# Mutations of a minibinder against a MaoC-like protein

The target is a MaoC-like domain-containing protein from Pseudomonadota. Its binding site spans strands, loops and helices, and mixes charged with hydrophobic side chains.

Target sequence: MTETVVFRLRNAAEHVGSRLGVSAWVSLDQTQVNIFGEVTRWRTPGHCDPAAAKHSRYGGTLLHGFHGLALLPYFYQSAGCWPEDGEDPLNYGLNKVRMLQPIIIGEGVRLRSEMHLLAADAKHHGDYLLTVCHEIEAEGTPGPAIYAEYLTYWHAKKPLL

Starting binder, 63 residues: MSEYRKRKFTDAEKAYLRRLADGLGDGSLNPRDLTADEHYALVALMIQDDDFYASTPYTADFF

All structures and effects described here are computed predictions, not measurements.

Initially, the binder's N-terminal loop lies against the target's strands, and helix 2 covers target Leu100 and Pro144. Helix 3 meets target Lys96 and Arg98, while the C-terminus reaches target Tyr58 and Phe66. Each mutant is built on and compared with the baseline, the best design so far.

## D50E and Y53E

D50E with Y53E is predicted to weaken binding. In helix 3, Asp50 forms salt bridges with target Lys96 and Arg98, while Tyr53 rests against target Arg98 and hydrogen-bonds to the Met99 backbone. The mutant cannot be placed reliably, so extra negative charge appears insufficient for this basic patch.

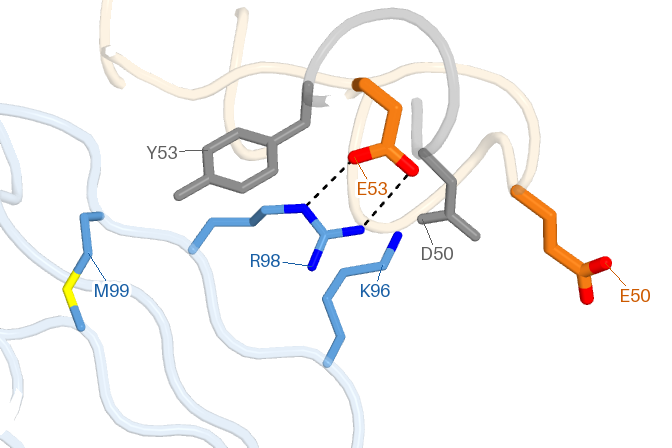
D50E and Y53E beside target Lys96, Arg98 and Met99, with old side chains gray, new ones orange and target residues blue. Only one of the repeated predictions is pictured each time, with dashes for its possible hydrogen bonds; the discussion ignores those that don't recur across predictions.

## D50N and Y53H

Predicted binding is reduced by D50N with Y53H. Asparagine removes the charge that pairs with the target, and histidine is shorter than tyrosine. Either could matter, but the modelled complex is too uncertain to show new contacts.

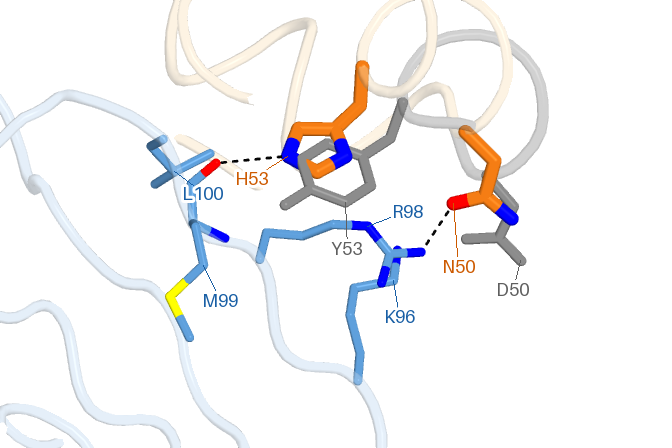
D50N and Y53H with target Lys96, Arg98, Met99 and Leu100.

## R32A and D50V

R32A with D50V is predicted to be damaging. Binder loop position 32 has no stable contact before or after, whereas Val50 gives up the salt bridges to target Lys96 and Arg98. Lost charge pairing is the likelier cause.

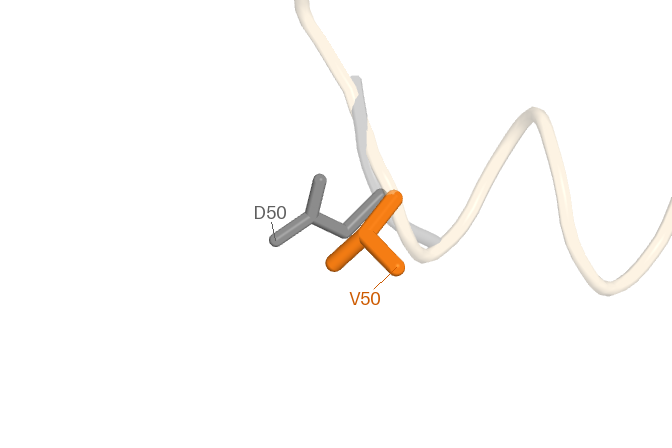
D50V, with the old binder overlaid on the new pose.

## R5M and Y53N

Combining R5M and Y53N reduces predicted binding. In the N-terminal loop, Arg5 lies against target Leu118 and Tyr147 and hydrogen-bonds to the latter. The mutant removes both its polar head and the ring of binder Tyr53, and yields no reliable structure to separate the effects.

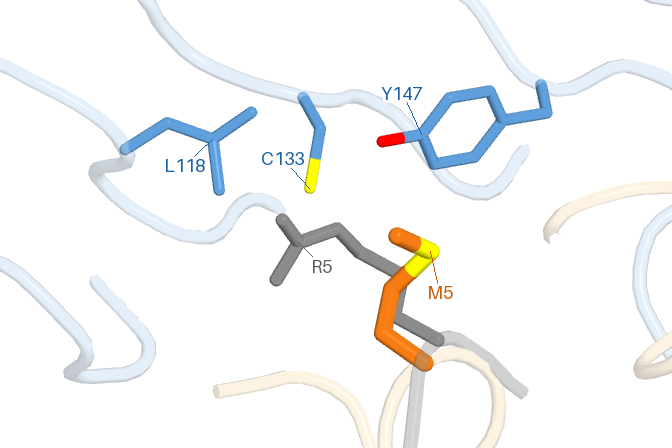
R5M with target Leu118, Cys133 and Tyr147.

## G25A and H39Q

G25A with H39Q is predicted to strengthen binding greatly, and this mutant becomes the baseline. In helix 2, His39 only grazes target Gln101, whereas Gln39 settles against target Pro142, as does binder Ala36. Binder Tyr4 and Pro31 gain packing with target Glu135 and Tyr58, respectively. Ala25 has no lasting contact but may stabilize helix 1, since alanine favors helices more than glycine does. Either mutation could contribute.

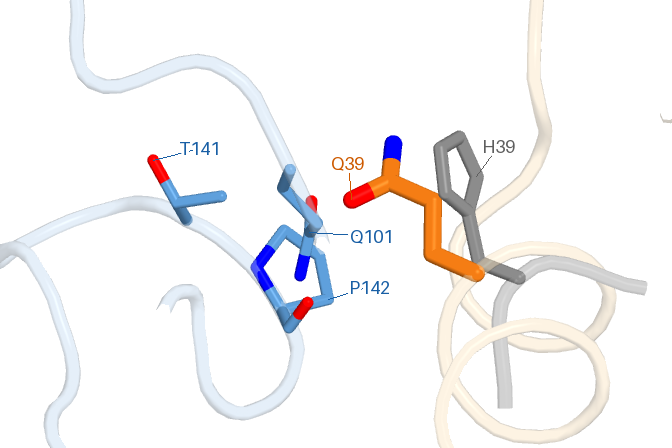
H39Q with target Gln101, Thr141 and Pro142.

## S28T and T59P

S28T with T59P is predicted to weaken binding. Neither new residue holds a target contact, but backbone hydrogen bonds from binder Phe62 and Phe63 to target Gly65 and Phe66 disappear. Proline may distort helix 4, outweighing new packing between the binder's own Tyr58 and target residues 100–102.

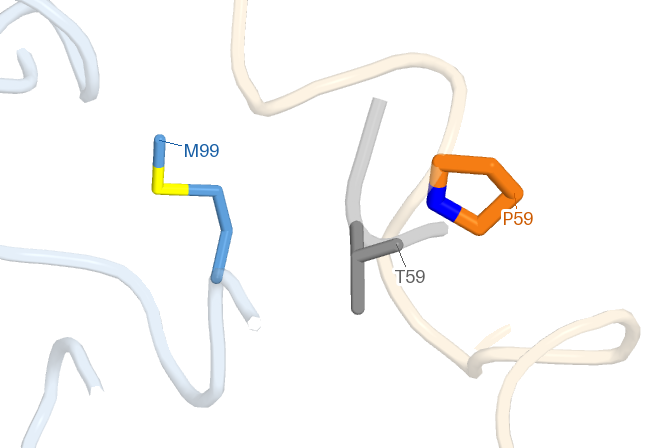
T59P with target Met99.

## A36V and D50S

Predicted binding falls with A36V and D50S. Binder Val36 keeps alanine's contact with target Pro142. Binder Ser50 hydrogen-bonds to target Arg98, probably a poor substitute for aspartate's salt bridges.

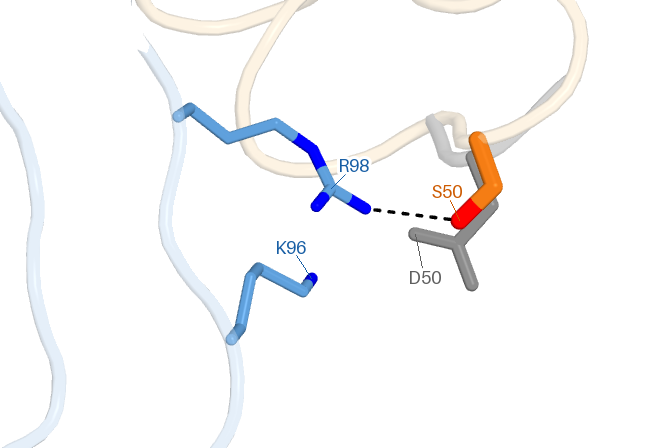
D50S with target Lys96 and Arg98.

## R5I and G27E

R5I with G27E leaves predicted binding essentially unchanged, and the baseline stays. Binder Ile5 trades arginine's contacts, including a salt bridge to target Glu149, for packing against target Glu135. Binder Glu27, in a loop, leans on target Arg57. Gains and losses may balance.

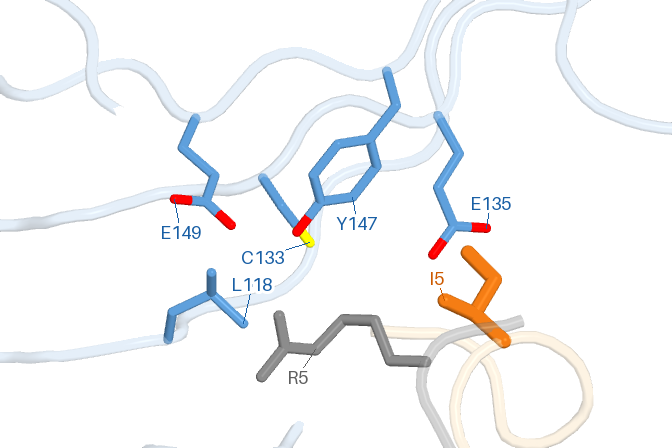
R5I with target Leu118, Glu135, Tyr147 and Glu149.

## P31R and Y40F

P31R with Y40F is predicted to be damaging. Binder loop residue 31 shifts from target Tyr58 to Pro102, while Phe40 in helix 2 retains packing with target Pro142 and Gly143. Binder Phe63 loses a backbone hydrogen bond to target Phe66, but the contacts identify no clear cause.

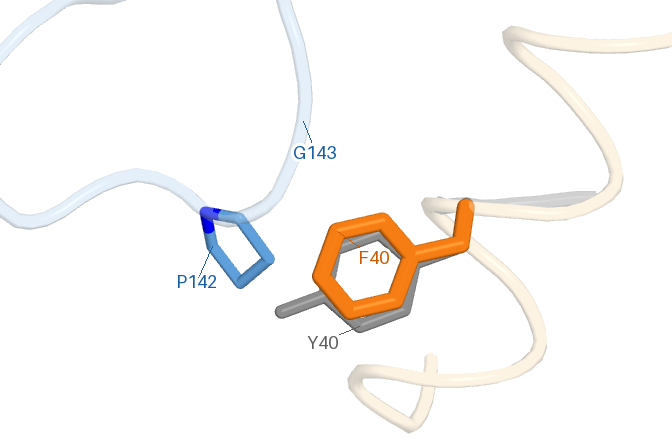
Y40F with target Pro142 and Gly143.

## Y4H and V43M

Predicted binding is sharply reduced by Y4H with V43M. Binder His4 loses tyrosine's packing against target Glu135 and Pro144, and its neighbors Ser2 and Arg5 lose hydrogen bonds. In helix 2, Met43 touches target Leu100, Gln101 and Pro144 as valine does, though its length may fit less well. The two effects are not separated.

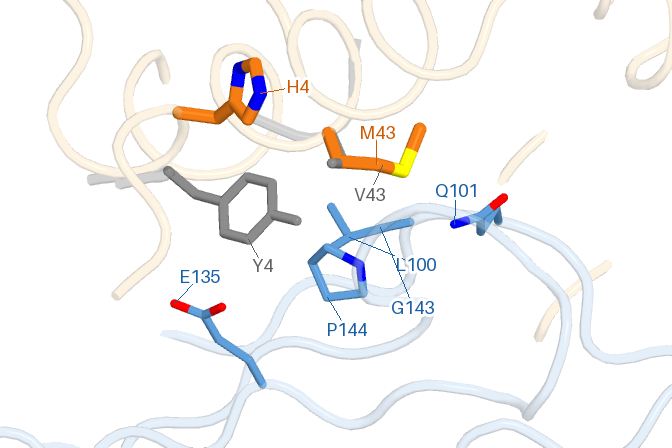
Y4H and V43M with target Leu100, Gln101, Glu135 and Pro144.

## R5L and P31Q

R5L with P31Q is predicted to be advantageous, and both mutations enter the baseline. Binder Leu5 lies against target Glu135 and Pro144, replacing arginine's contacts with Leu118, Tyr147 and Glu149. Binder Met1 now reaches target Tyr147, and binder Ser2 gains hydrogen bonds to target Glu114 and His116. This reseated N-terminus may explain the gain despite lost packing by its Tyr4, although binder residue 31 also moves from target Tyr58 to Pro102.

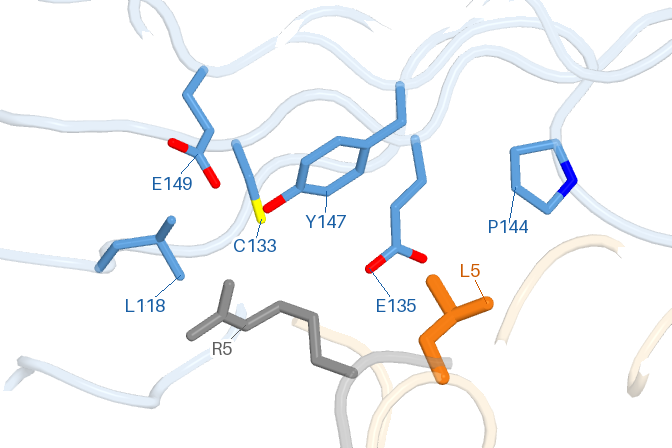
R5L with target Leu118, Glu135, Pro144 and Tyr147.

## M46Q and F62R

M46Q with F62R is predicted to weaken binding severely. In helix 4, Phe62 nestles among target Tyr58, Leu62 and residues 99–102, with a backbone hydrogen bond to target Gly65. Of these partners, arginine keeps only Leu62, and its backbone bonds to target His47 instead. Gln46 in helix 2 still touches target Leu100, so the missing ring is the more plausible cause.

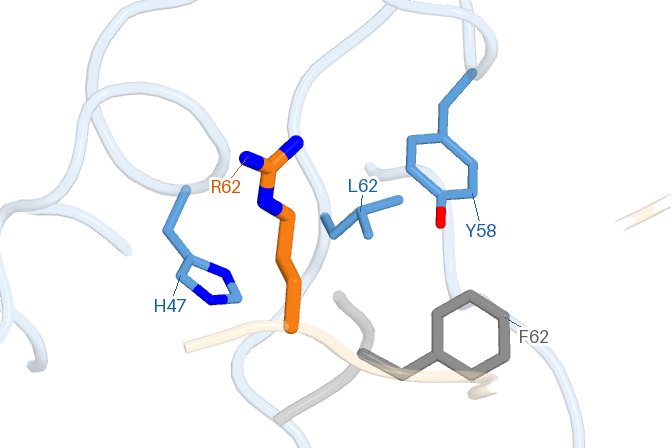
F62R with target His47, Tyr58 and Leu62, the old binder overlaid on the new pose.

## Q48Y and D61M

A large drop in predicted binding follows Q48Y with D61M. Position 48 in helix 2 merely brushes target Lys96 in either form. In helix 4, Met61 loses aspartate's hydrogen bond and packing with target Tyr58, suggesting that a short hydrogen-bond acceptor matters here.

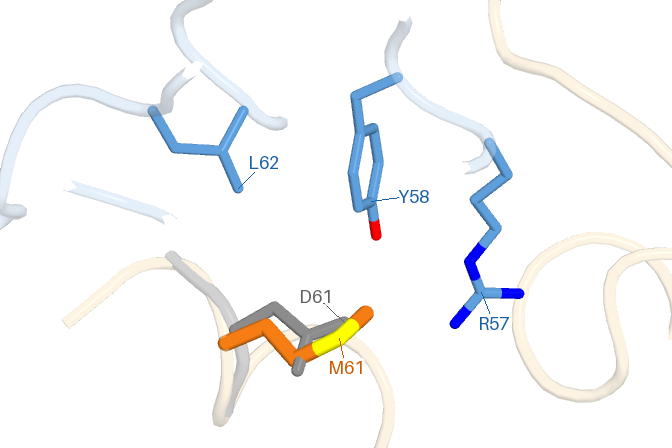
D61M with target Arg57, Tyr58 and Leu62.

## Q31R and F62Y

Q31R with F62Y reduces predicted binding. Binder Arg31 adds contact with target Gln101, but binder Tyr62 leaves target residues 99–102 and loses the backbone bond to Gly65. The space that fits phenylalanine may not accommodate an added hydroxyl.

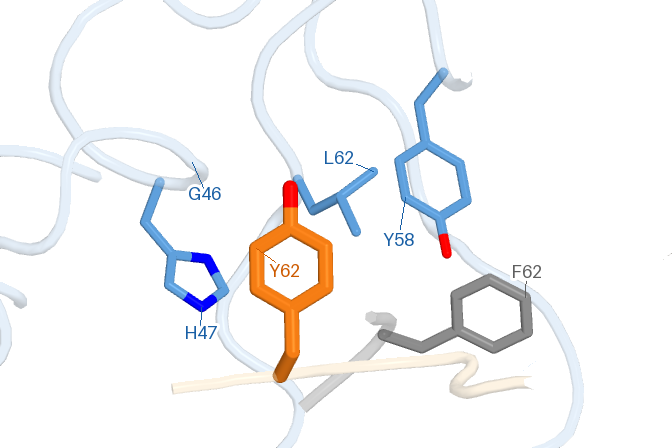
F62Y with target Gly46, His47, Tyr58 and Leu62, the old binder overlaid on the new pose.

## Y4A and I47V

Y4A with I47V is predicted to be tolerated, without displacing the baseline. Binder Tyr4 now only skims the target, so alanine probably sacrifices little. In helix 2, Val47 preserves isoleucine's packing with target Leu100 and Tyr147 and its backbone hydrogen bond to target Lys96.

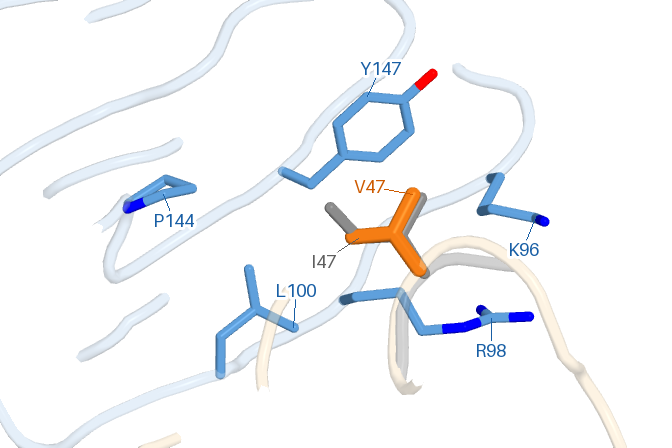
I47V with target Lys96, Leu100 and Tyr147.

## N30E and F63M

Predicted binding is about the same with N30E and F63M, and neither is retained. Binder loop position 30 remains at the fringe of target Arg57. Binder Met63 reproduces phenylalanine's packing against target Trp42, Phe66 and Met99, suggesting that hydrophobic bulk suffices without a ring.

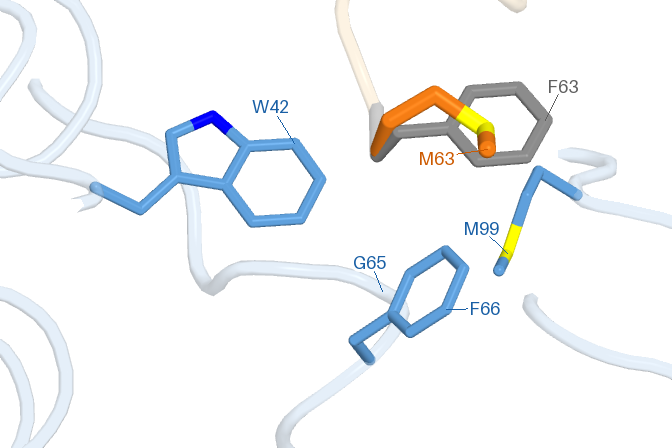
F63M with target Trp42, Gly65, Phe66 and Met99.

## D61Y and F63N

D61Y with F63N is predicted to be damaging. Binder Tyr61 loses the hydrogen bond to target Tyr58. Binder Asn63, small and polar, keeps the backbone bond to target Gly65 but none of the hydrophobic packing. Both losses plausibly contribute.

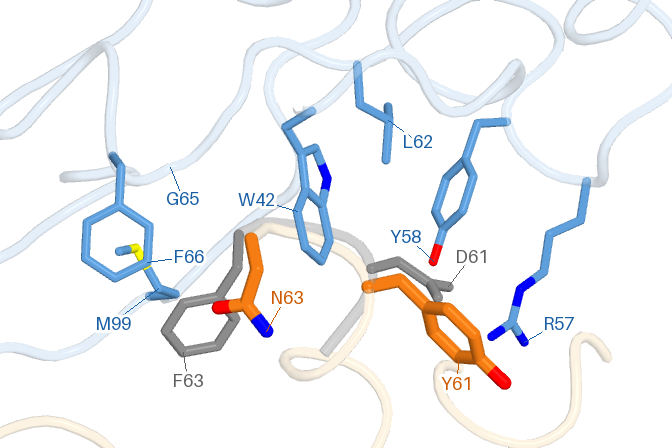
D61Y and F63N with target Trp42, Tyr58, Gly65 and Phe66.

## Q39K and I47V

Q39K with I47V has little effect on predicted binding, and the baseline stands. Binder Lys39 loses glutamine's contacts with target Gln101 but stays against Pro142, and binder Val47 again preserves isoleucine's contacts. The hydrogen bond to target Gln101 therefore seems dispensable.

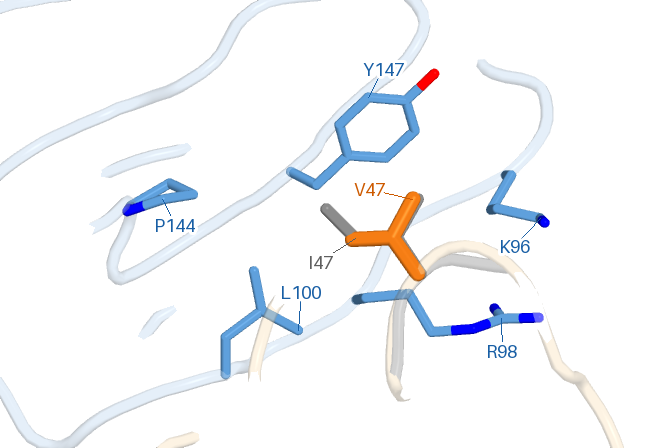
I47V with target Lys96, Leu100, Pro144 and Tyr147.

## The final design

The best design carries R5L, G25A, P31Q and H39Q. Its interface is modelled with confidence, and predicted binding is greatly improved over the start.

Final sequence: MSEYLKRKFTDAEKAYLRRLADGLADGSLNQRDLTADEQYALVALMIQDDDFYASTPYTADFF

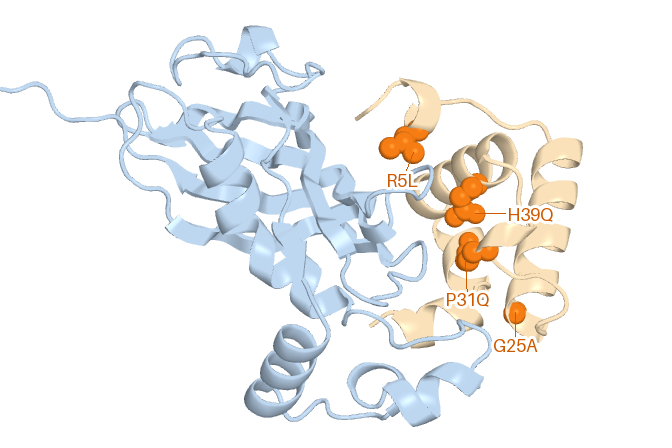
The final complex, with the target pale blue, the binder pale orange and mutated side chains as orange spheres.

## What the target wants from a binder

Because the mutations come in pairs, preferences at single positions are inferences. The predictions favor an interface carried by binder Phe62 against target Tyr58, Leu62 and residues 99–102, binder Asp61 bonded to target Tyr58, and binder Asp50 and Tyr53 at the target's Lys96–Arg98 patch. Hydrophobic binder side chains complete it: valine at 43, isoleucine or valine at 47, and phenylalanine or methionine at 63.

Around this core, the predictions favor binder Ala25 together with glutamine or lysine at 39 reaching target Pro142, and binder Leu5 together with Gln31. They disfavor replacing binder Asp50, Tyr53, Asp61 or Phe62, even with glutamate at 50 or tyrosine at 62. Proline in helix 4, arginine at 31, asparagine at 63 and the Y4H–V43M pair also accompany weaker predicted binding.